# Reshaping a minibinder against bacterial tRNA-specific adenosine deaminase

Target, bacterial tRNA-specific adenosine deaminase: MTSRRQPRFMDRALEQARAAAAAGEVPVGAVVVEAATGRILAEARNRTEELNDPSAHAELLAIRAAAALMESPRLPDCDLYVTLEPCPMCAGAIAFARLRRVYYGAGDPKGGAVDHGVRLFDQPTCHHRPEVYGGIGETESAVLLRDFFQARR

Starting minibinder: QRDFAGLSPERAEELRRLHEAAMELATPEQRERFRRLRERRSFRVALFELVGHFSDAQYEELLRRHPELAGVAEEAYDRYYGQ

Folding the sequences together gives this model.
Amino acid sequence: MTSRRQPRFMDRALEQARAAAAAGEVPVGAVVVEAATGRILAEARNRTEELNDPSAHAELLAIRAAAALMESPRLPDCDLYVTLEPCPMCAGAIAFARLRRVYYGAGDPKGGAVDHGVRLFDQPTCHHRPEVYGGIGETESAVLLRDFFQARR
Amino acid sequence: QRDFAGLSPERAEELRRLHEAAMELATPEQRERFRRLRERRSFRVALFELVGHFSDAQYEELLRRHPELAGVAEEAYDRYYGQ
Repeated sequence: MTSRRQPRFMDRALEQARAAAAAGEVPVGAVVVEAATGRILAEARNRTEELNDPSAHAELLAIRAAAALMESPRLPDCDLYVTLEPCPMCAGAIAFARLRRVYYGAGDPKGGAVDHGVRLFDQPTCHHRPEVYGGIGETESAVLLRDFFQARR
Repeated sequence: QRDFAGLSPERAEELRRLHEAAMELATPEQRERFRRLRERRSFRVALFELVGHFSDAQYEELLRRHPELAGVAEEAYDRYYGQ
């Protein structure tokens, strides 16, 4: 057995993050997966500049595409893989979609809302709590973000 | 308190042994991360993230010291990486 398993769905999210960086977008990528089958329902990257849409975050776009494909606003048997800790908006979308699990890469002390900031899933007005794992592929995620923001001073 | 709710005594002991073994091998940074996660995660979820963050060397040493934990260690690793 390889002692270190490759996080294949996070690898796909990282590909989307690299595509975002190449397009001049904040390098965040996301993938929504149907848990029982391993089927990738959607992949997305940050597109806020491209679409002139402040809500066009990778997570939100992936959730919307997956919900459209499944013809349901609820995805209780689906997992989200995202390269950066979700912000408050995306944590809200995760909760409304009833996602089973969220896997995130790099933590975000300044803008994250899962383990930092408002910690949305712990709030009394949030009625869904996904299972959460962080730090998956975090080194690659952190390097992409650092390089992107350093290039912009 | 709720760490082991709904678990058989055997399953609870298995998780407790994995935790003890993992903490022997964890770096100070990994132990602190586990402590912070326990503020927001169940014991099992925090433990599985701890084991999932092990380097290859840590994971191999865990299995060398505690071969009886191979099943639950693999479960932790598979869950953490979405296998």

All structures and binding outcomes here are computational predictions, not measurements.

## Round 1: Asp56Glu/Glu60Met/Tyr80Asn

In the binder, Asp56 pairs with target Arg4 and Glu60 has no regular partner. Binder Tyr80 rests against target Tyr133 and Ile136 and hydrogen-bonds to the backbone at Gly134 and Ile136.

Asp56Glu/Glu60Met/Tyr80Asn is predicted to weaken binding greatly, leaving no reliable pose. Asparagine probably cannot match tyrosine's reach or packing surface, though the changes are not separated.

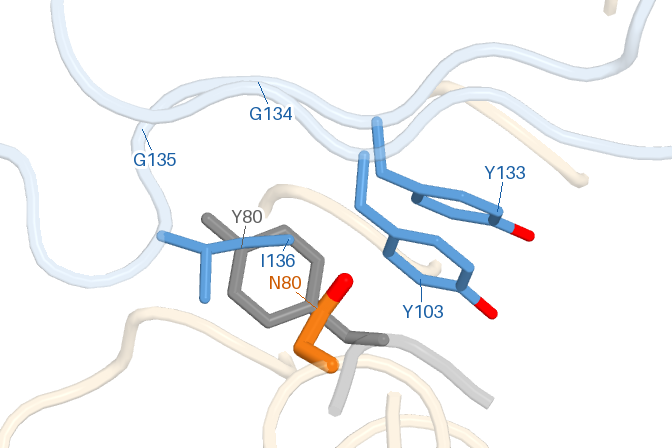
Tyr80Asn overlaid on the earlier pose near target Tyr133, Gly134 and Ile136, with the old side chain gray, the new orange and target residues blue. Throughout, dashed lines are the polar contacts of just the one model drawn; a bond that most other predictions lack is treated as absent in the text.

## Round 2: Arg40Asp/Arg79Asp/Tyr81Leu

Binder Arg40 pairs with target Asp115, beside Arg119. Binder Arg79 bridges to target Glu131 and lies against Arg101 and Tyr133, while its backbone bonds to Tyr103. Binder Tyr81 touches target Pro7 and Ile136.

Introduced together, these changes severely compromise predicted affinity, and the binder cannot be placed with confidence. The aspartates would face acidic partners, so repulsion is plausible.

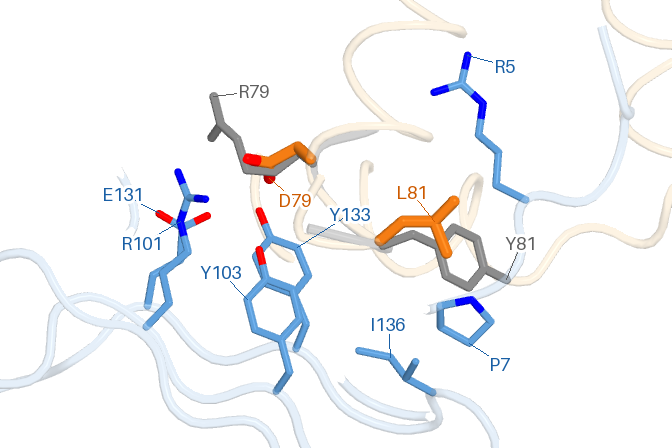
Arg79Asp/Tyr81Leu on the earlier pose, near target Pro7, Glu131 and Ile136.

## Round 3: Arg33Lys/Tyr59Phe/Glu74Asp

Binder Arg33 and Glu74 form salt bridges with target Glu138 and Arg5, respectively; binder Tyr59 has no consistent contact.

Modelled binding by this variant resembles that of the best design so far, still the starting sequence, and it is not adopted. Lys33 loses its bridge, while Phe59 and Asp74 both engage target Arg4 and binder Tyr81 gains contact with target Arg5. Gains and losses may cancel.

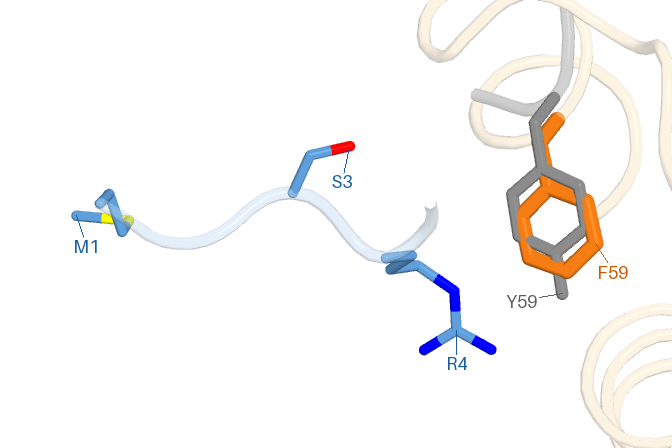
Tyr59Phe with target Met1, Ser3 and Arg4.

## Round 4: Tyr59His/Glu74Gln/Gly82Phe

Binder Tyr59 is unengaged, Glu74 pairs with target Arg5, and Gly82 just grazes the target's Phe9, Tyr81 and Tyr103.

The combination sharply weakens computed binding, and no dependable complex emerges. A ring may not fit where glycine sat, and glutamine gives up a charge pair; either could contribute.

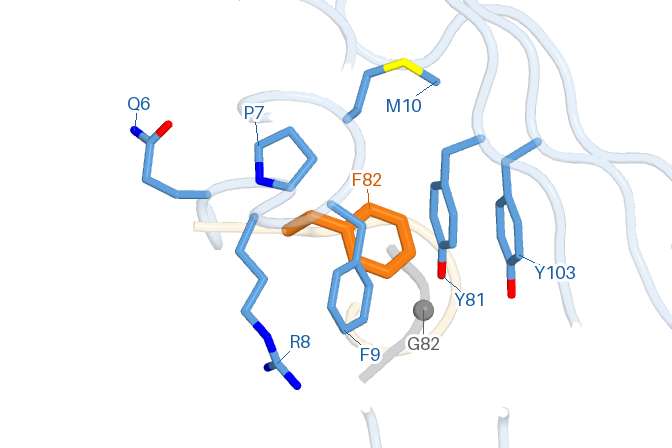
Gly82Phe on the earlier pose, near target Phe9, Tyr81 and Tyr103.

## Round 5: Arg40Gln/Glu49Lys/Asp78Gly

Binder Arg40 and Asp78 pair with target Asp115 and Arg5, while binder Glu49 hydrogen-bonds to the backbone of target Gly134.

With these changes, expected affinity is badly compromised and the pose is uncertain. Lysine's side chain cannot accept a hydrogen bond, and glycine may loosen the binder's last helix.

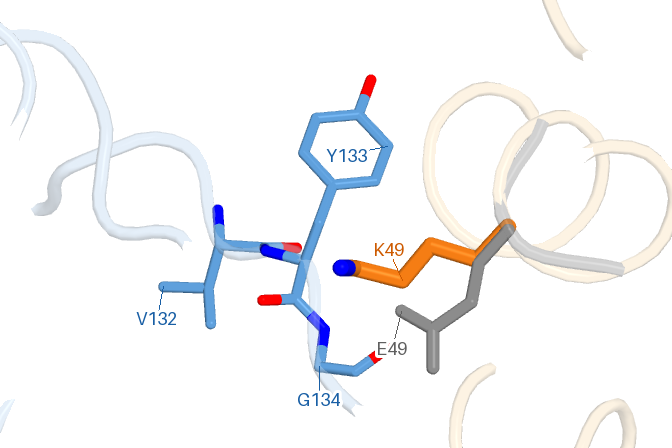
Glu49Lys on the earlier pose, beside target Val132, Tyr133 and Gly134.

## Round 6: Glu49Tyr/Arg79Trp

Binder Glu49 and Arg79 hold the same target strand, at Gly134 and at Glu131 and Tyr133.

Predicted binding by the double variant falls far behind that of the best design so far, without a convincing pose. Two bulky rings probably crowd the strand while sacrificing polar contacts.

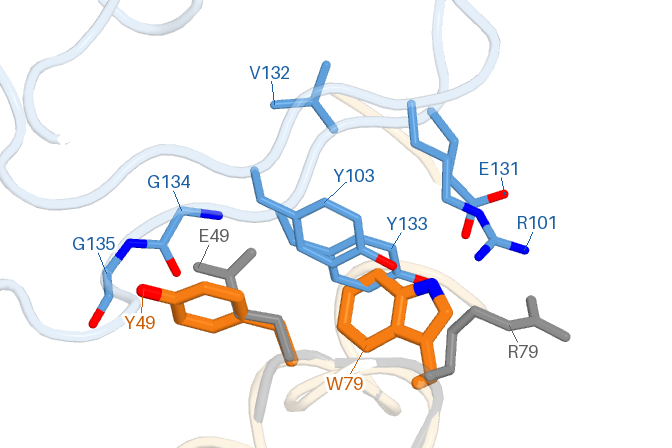
Glu49Tyr/Arg79Trp on the earlier pose, near target Glu131, Tyr133 and Gly134.

## Round 7: Arg41Pro/Asp78Ala

From a binder loop, Arg41 bridges to target Asp115, leans on Val132 and hydrogen-bonds to that valine's backbone. Binder Asp78 pairs with target Arg5.

Arg41Pro/Asp78Ala greatly weakens modelled binding, leaving the placement unresolved. Neither replacement can form a salt bridge, and proline might also distort the loop.

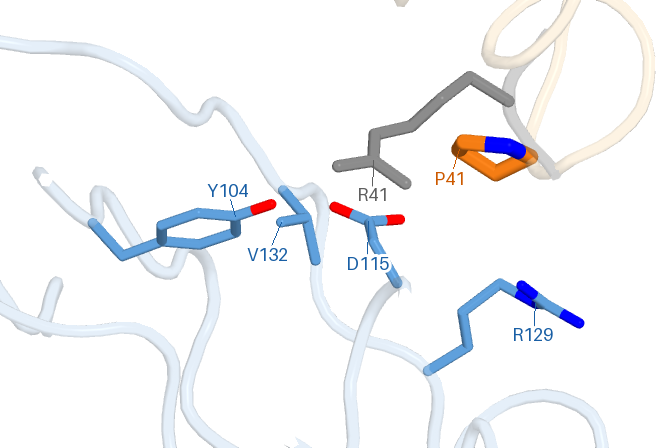
Arg41Pro on the earlier pose, near target Asp115 and Val132.

## Round 8: Arg41Ile/Phe48Trp/Asp78Leu

Binder Arg41 and Asp78, partners of target Asp115 and Arg5, change along with binder Phe48, which brushes target Tyr133.

In the binder, this set gives a much poorer predicted affinity and no trustworthy pose. Hydrophobic bulk seems a poor substitute for these charge pairs, although the tryptophan could share the blame.

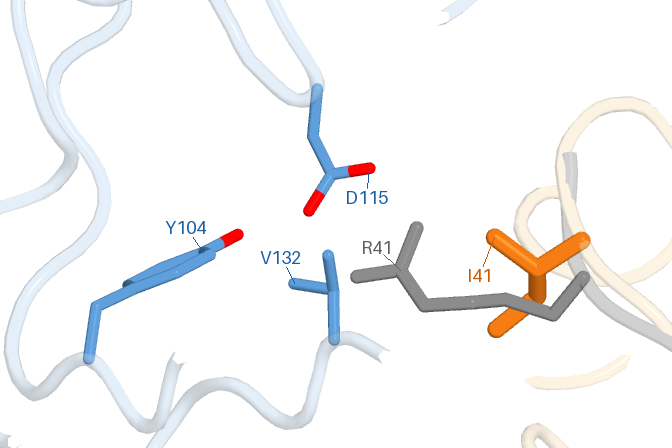
Arg41Ile on the earlier pose, near target Tyr104, Asp115 and Val132.

## Round 9: Arg33Gln/Glu74Asp

Binder Arg33, paired with target Glu138, becomes neutral, and binder Glu74, paired with target Arg5, is shortened.

Computed binding trails that of the best design so far by a wide margin, with no settled pose. Round 3 tolerated Asp74, so positive charge at binder position 33 may matter, or Phe59 may have compensated there.

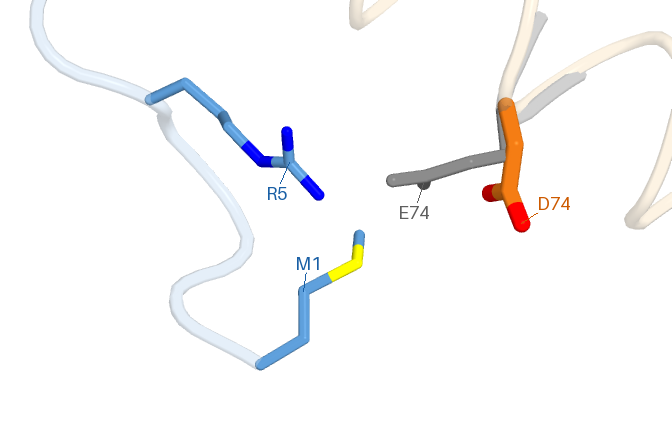
Glu74Asp on the earlier pose, with target Met1 and Arg5.

## Round 10: Arg41Lys/Asp56Asn

Binder Arg41 links target Asp115 and Val132, and binder Asp56 pairs with target Arg4.

Arg41Lys/Asp56Asn is predicted to weaken binding drastically, and its contacts cannot be read reliably. Lysine keeps the charge but may be unable to serve both partners as arginine's branched head does. Neutralizing Asp56 is another possible cause.

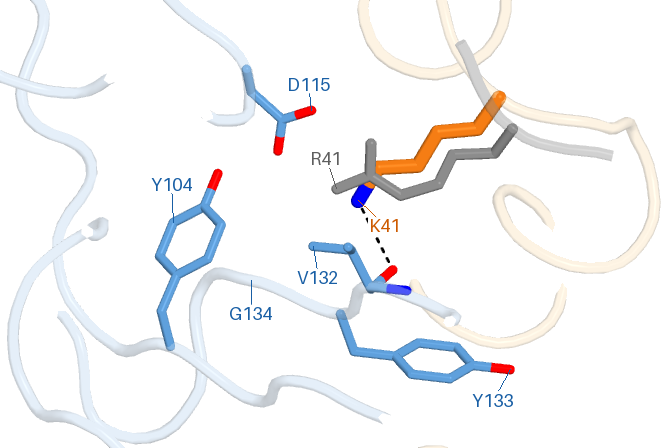
Arg41Lys with target Tyr104, Asp115 and Val132.

## Round 11: Tyr59Ile/Arg79Tyr/Tyr81Glu

Binder Tyr59 has no regular partner, Arg79 bridges to target Glu131, and binder Tyr81 covers target Pro7 and Ile136.

These changes leave expected affinity heavily compromised and the docking uncertain. Losing the bridge and putting a carboxylate against nonpolar residues could both be costly.

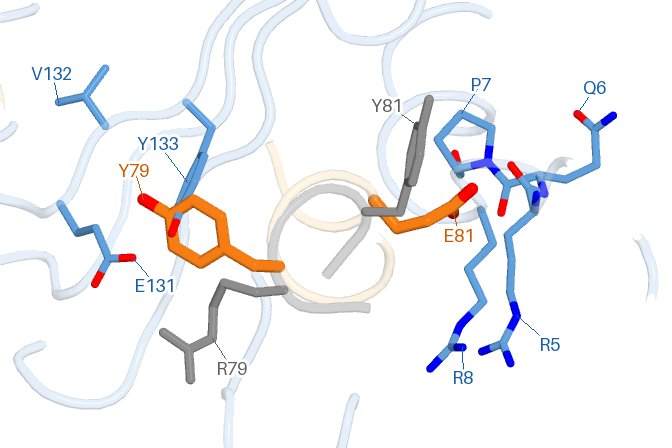
Arg79Tyr/Tyr81Glu on the earlier pose, near target Pro7, Glu131 and Tyr133.

## Round 12: Glu24Ala/Val45Ala/Arg79Ile

Binder Glu24 makes no lasting contact, whereas Val45 and Arg79 both meet target Glu131 and Tyr133.

Modelled binding by this variant trails that of the best design so far. Ala45 retains only target Tyr133, and Ile79 sits against target Tyr103 and Tyr133. Binder Tyr80 loses its bond to target Ile136, and binder Tyr81 loses its packing. The smaller side chains apparently keep a foothold, but new packing by binder Phe48 and His53 does not seem to repay these losses and the missing salt bridge.

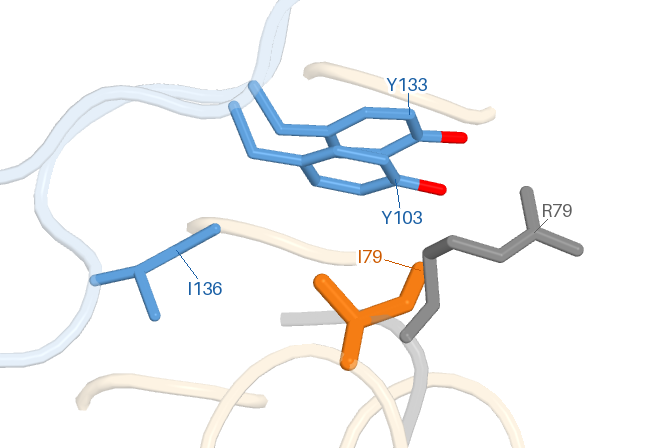
Arg79Ile near target Tyr103, Tyr133 and Ile136, with the old binder overlaid on the new pose.

## Round 13: His53Gln/Tyr59Phe/Tyr81Leu

Binder His53 hydrogen-bonds to the backbone of target Gly135, binder Tyr59 is unengaged, and binder Tyr81 touches target Pro7 and Ile136.

The trio improves predicted binding and is carried forward. Gln53 only skims the target, Phe59 has no steady partner, and Leu81 lies against target Arg5. The backbone of binder Gly52 gains a hydrogen bond to target Arg4. A better fit to the target's N-terminal segment may be responsible, but no single change can take credit.

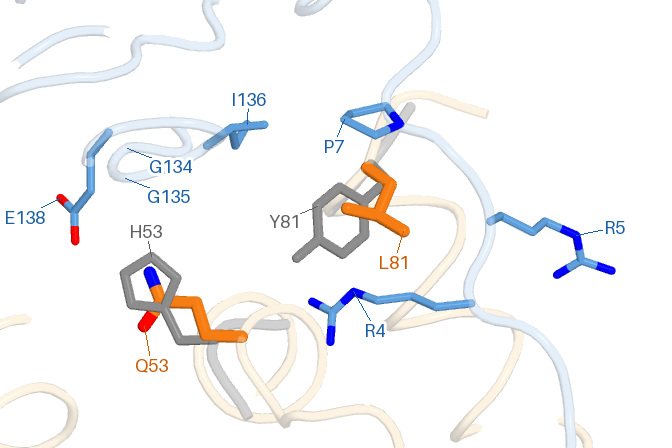
His53Gln/Tyr81Leu with target Arg4, Arg5, Pro7 and Gly135.

## Round 14: Gln53Ala/Tyr77Phe

In the updated binder, Gln53 lightly touches target Arg4, Gly134 and Gly135, while Tyr77 packs against and hydrogen-bonds to target Arg4.

Introduced here, Gln53Ala/Tyr77Phe severely compromises computed affinity, and no clear pose survives. Both changes remove polar groups near that arginine, which may matter, though such modest contacts hardly explain so large a loss.

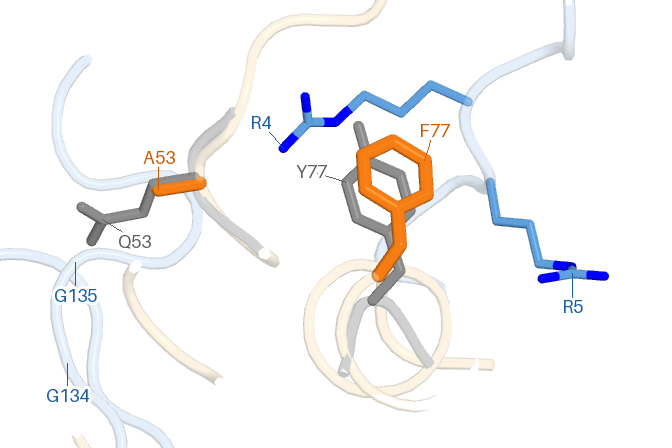
Gln53Ala/Tyr77Phe on the earlier pose, near target Arg4 and Gly135.

## Round 15: Arg41Gly/Arg44Ala/Leu81Lys

Binder Arg41 and Arg44 pair with target Asp115 and Glu131, and binder Leu81 rests on target Arg5.

Predicted binding lags far behind that of the best design so far, with no credible placement. Removing both bridges while setting lysine beside an arginine probably spoils the charge match.

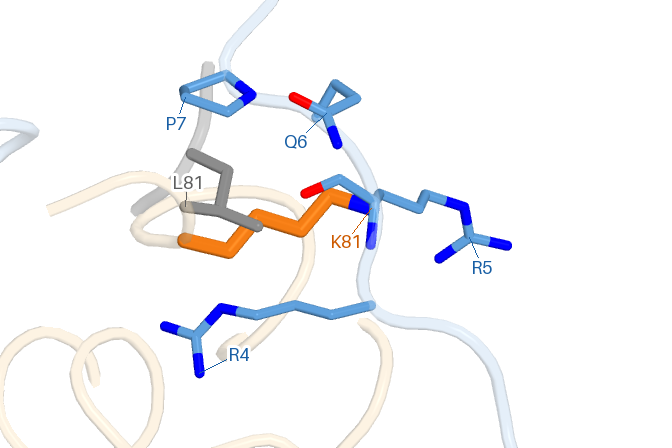
Leu81Lys on the earlier pose, near target Arg4, Arg5 and Pro7.

## Round 16: Glu49Gln/Tyr77Arg

Binder Glu49 hydrogen-bonds to the backbone of target Gly134, and binder Tyr77 holds target Arg4.

Glu49Gln/Tyr77Arg improves modelled binding, and both changes are kept. Gln49 preserves the backbone bond, which evidently needs no charge. Arg77 merely grazes target Thr2, and the backbones of binder Gly52 and Phe54 release target Arg4. The contacts do not explain the gain; perhaps a neutral amide is cheaper to bury than a carboxylate.

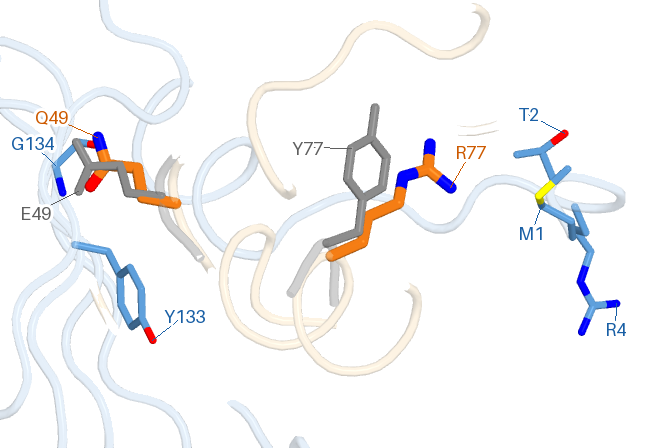
Glu49Gln/Tyr77Arg with target Thr2, Arg4 and Gly134.

## Round 17: Arg79Leu/Gln83Glu

Binder Arg79 still bridges to target Glu131 despite the nearby positive charge of target Arg101. Binder Gln83 bonds to the backbone of target Gln6.

With this pair, predicted affinity is greatly compromised. The binder shifts: Leu79 meets target Tyr103 and Ile136, and Glu83 bonds to the backbone of target Gly137. The binder's N-terminus gains contacts, but its Arg33 and Arg40 lose their bridges to target Glu138 and Asp115. Arg79 may help set the register of the interface.

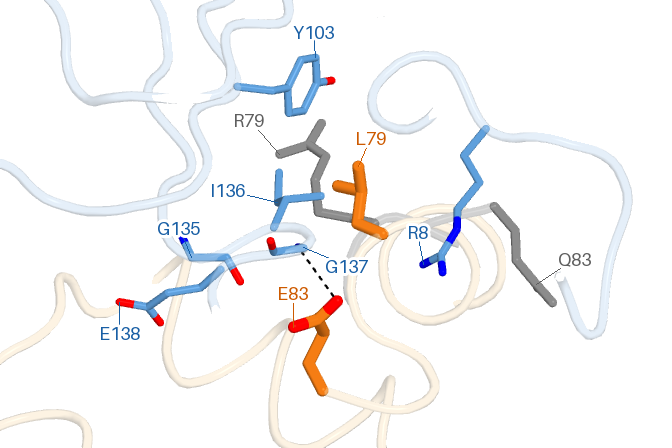
Arg79Leu/Gln83Glu near target Tyr103, Ile136 and Gly137, with the old binder overlaid on the new pose.

## Round 18: Arg33Lys/Glu60Ala/Tyr80Phe

Binder Arg33 pairs with target Glu138, binder Glu60 now touches target Met1, and binder Tyr80 bonds to the target backbone at Gly134 and Ile136.

Computed binding falls short of that of the best design so far. Lys33 keeps the bridge and Ala60 loses contact. Phe80 still packs against target Tyr133 and Ile136 but forms neither hydrogen bond, making the missing hydroxyl a likely, though not isolated, cause.

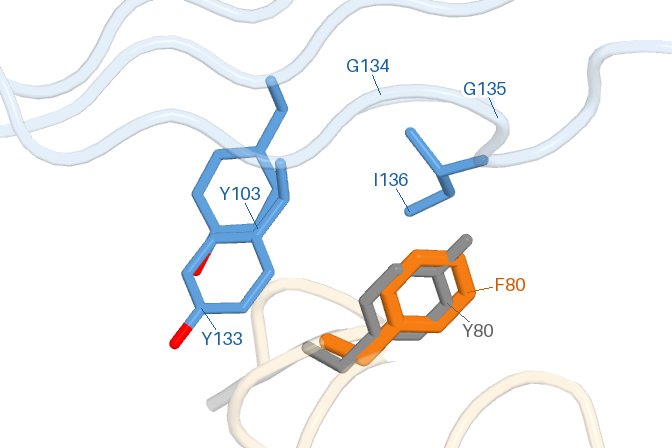
Tyr80Phe with target Tyr133, Gly134 and Ile136.

## Round 19: Arg40Leu/Ser42Pro

Binder Arg40 now bridges to target Asp115 and Asp122 and bonds to the backbone of Val114, but presses against the target's like-charged Arg119. Ser42, in a binder loop, has no regular partner.

Arg40Leu/Ser42Pro improves predicted binding and is retained. Leu40 simply rests against target Asp115, and Pro42 makes no steady contact. Relief of repulsion, or a stiffer loop beside binder Arg41, may outweigh the lost bridges.

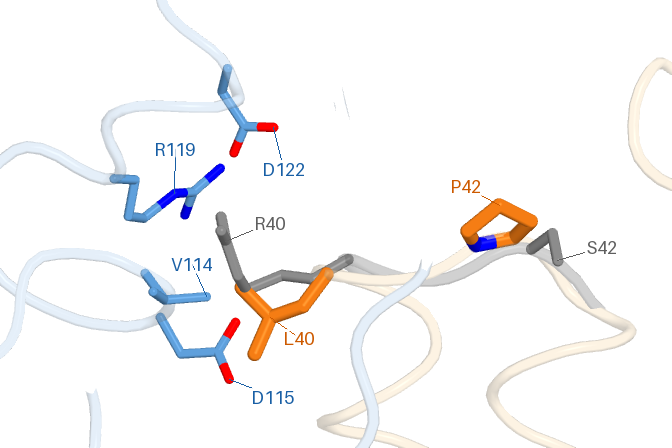
Arg40Leu/Ser42Pro with target Val114, Asp115, Arg119 and Asp122.

## The resulting design: Arg40Leu/Ser42Pro/Glu49Gln/His53Gln/Tyr59Phe/Tyr77Arg/Tyr81Leu

The best design overall combines rounds 13, 16 and 19. It is predicted to bind far better than the start, with a confidently modelled interface.

Final sequence: QRDFAGLSPERAEELRRLHEAAMELATPEQRERFRRLRELRPFRVALFQLVGQFSDAQFEELLRRHPELAGVAEEARDRYLGQ

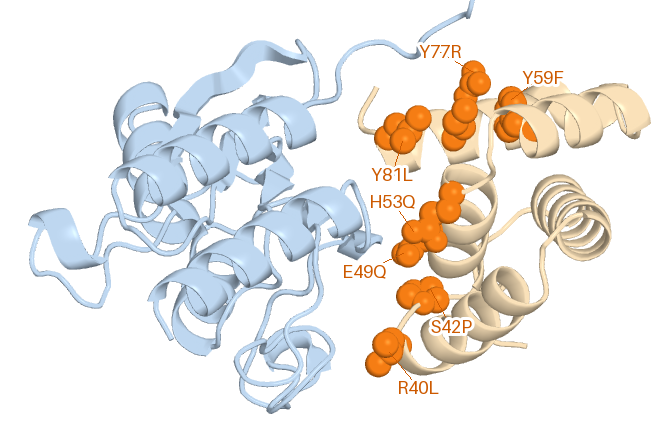
The final complex, with the target pale blue, the binder pale orange and changed side chains as orange spheres.

## What this target wants from a binder

The predictions favor a binder that grips the target from Glu131 to Ile136, combining backbone hydrogen bonds with packing around Tyr133. On the binder, that means tyrosine with its hydroxyl at 80, a hydrogen-bonding side chain such as glutamine at 49, and nonpolar support from Val45 and Phe48.

Around this core they favor binder arginines facing acids: 41 for target Asp115 and the Val132 backbone, 44 and 79 for target Glu131, and 33 for target Glu138. Every variant replacing binder Arg41 or Arg79 fares worse, although each carries other changes. Binder position 40, close to target Arg119, can go without charge, as leucine does alongside Pro42.

Contacts with the target's N-terminal segment are more variable, ending with binder Arg77 and Leu81 against target Arg5 and binder Gln83 on target Gln6. The predictions argue against acids facing the target's acids, against trimming away the core's polar groups and, more tentatively, against replacing binder Asp78 or adding bulk at binder Gly82.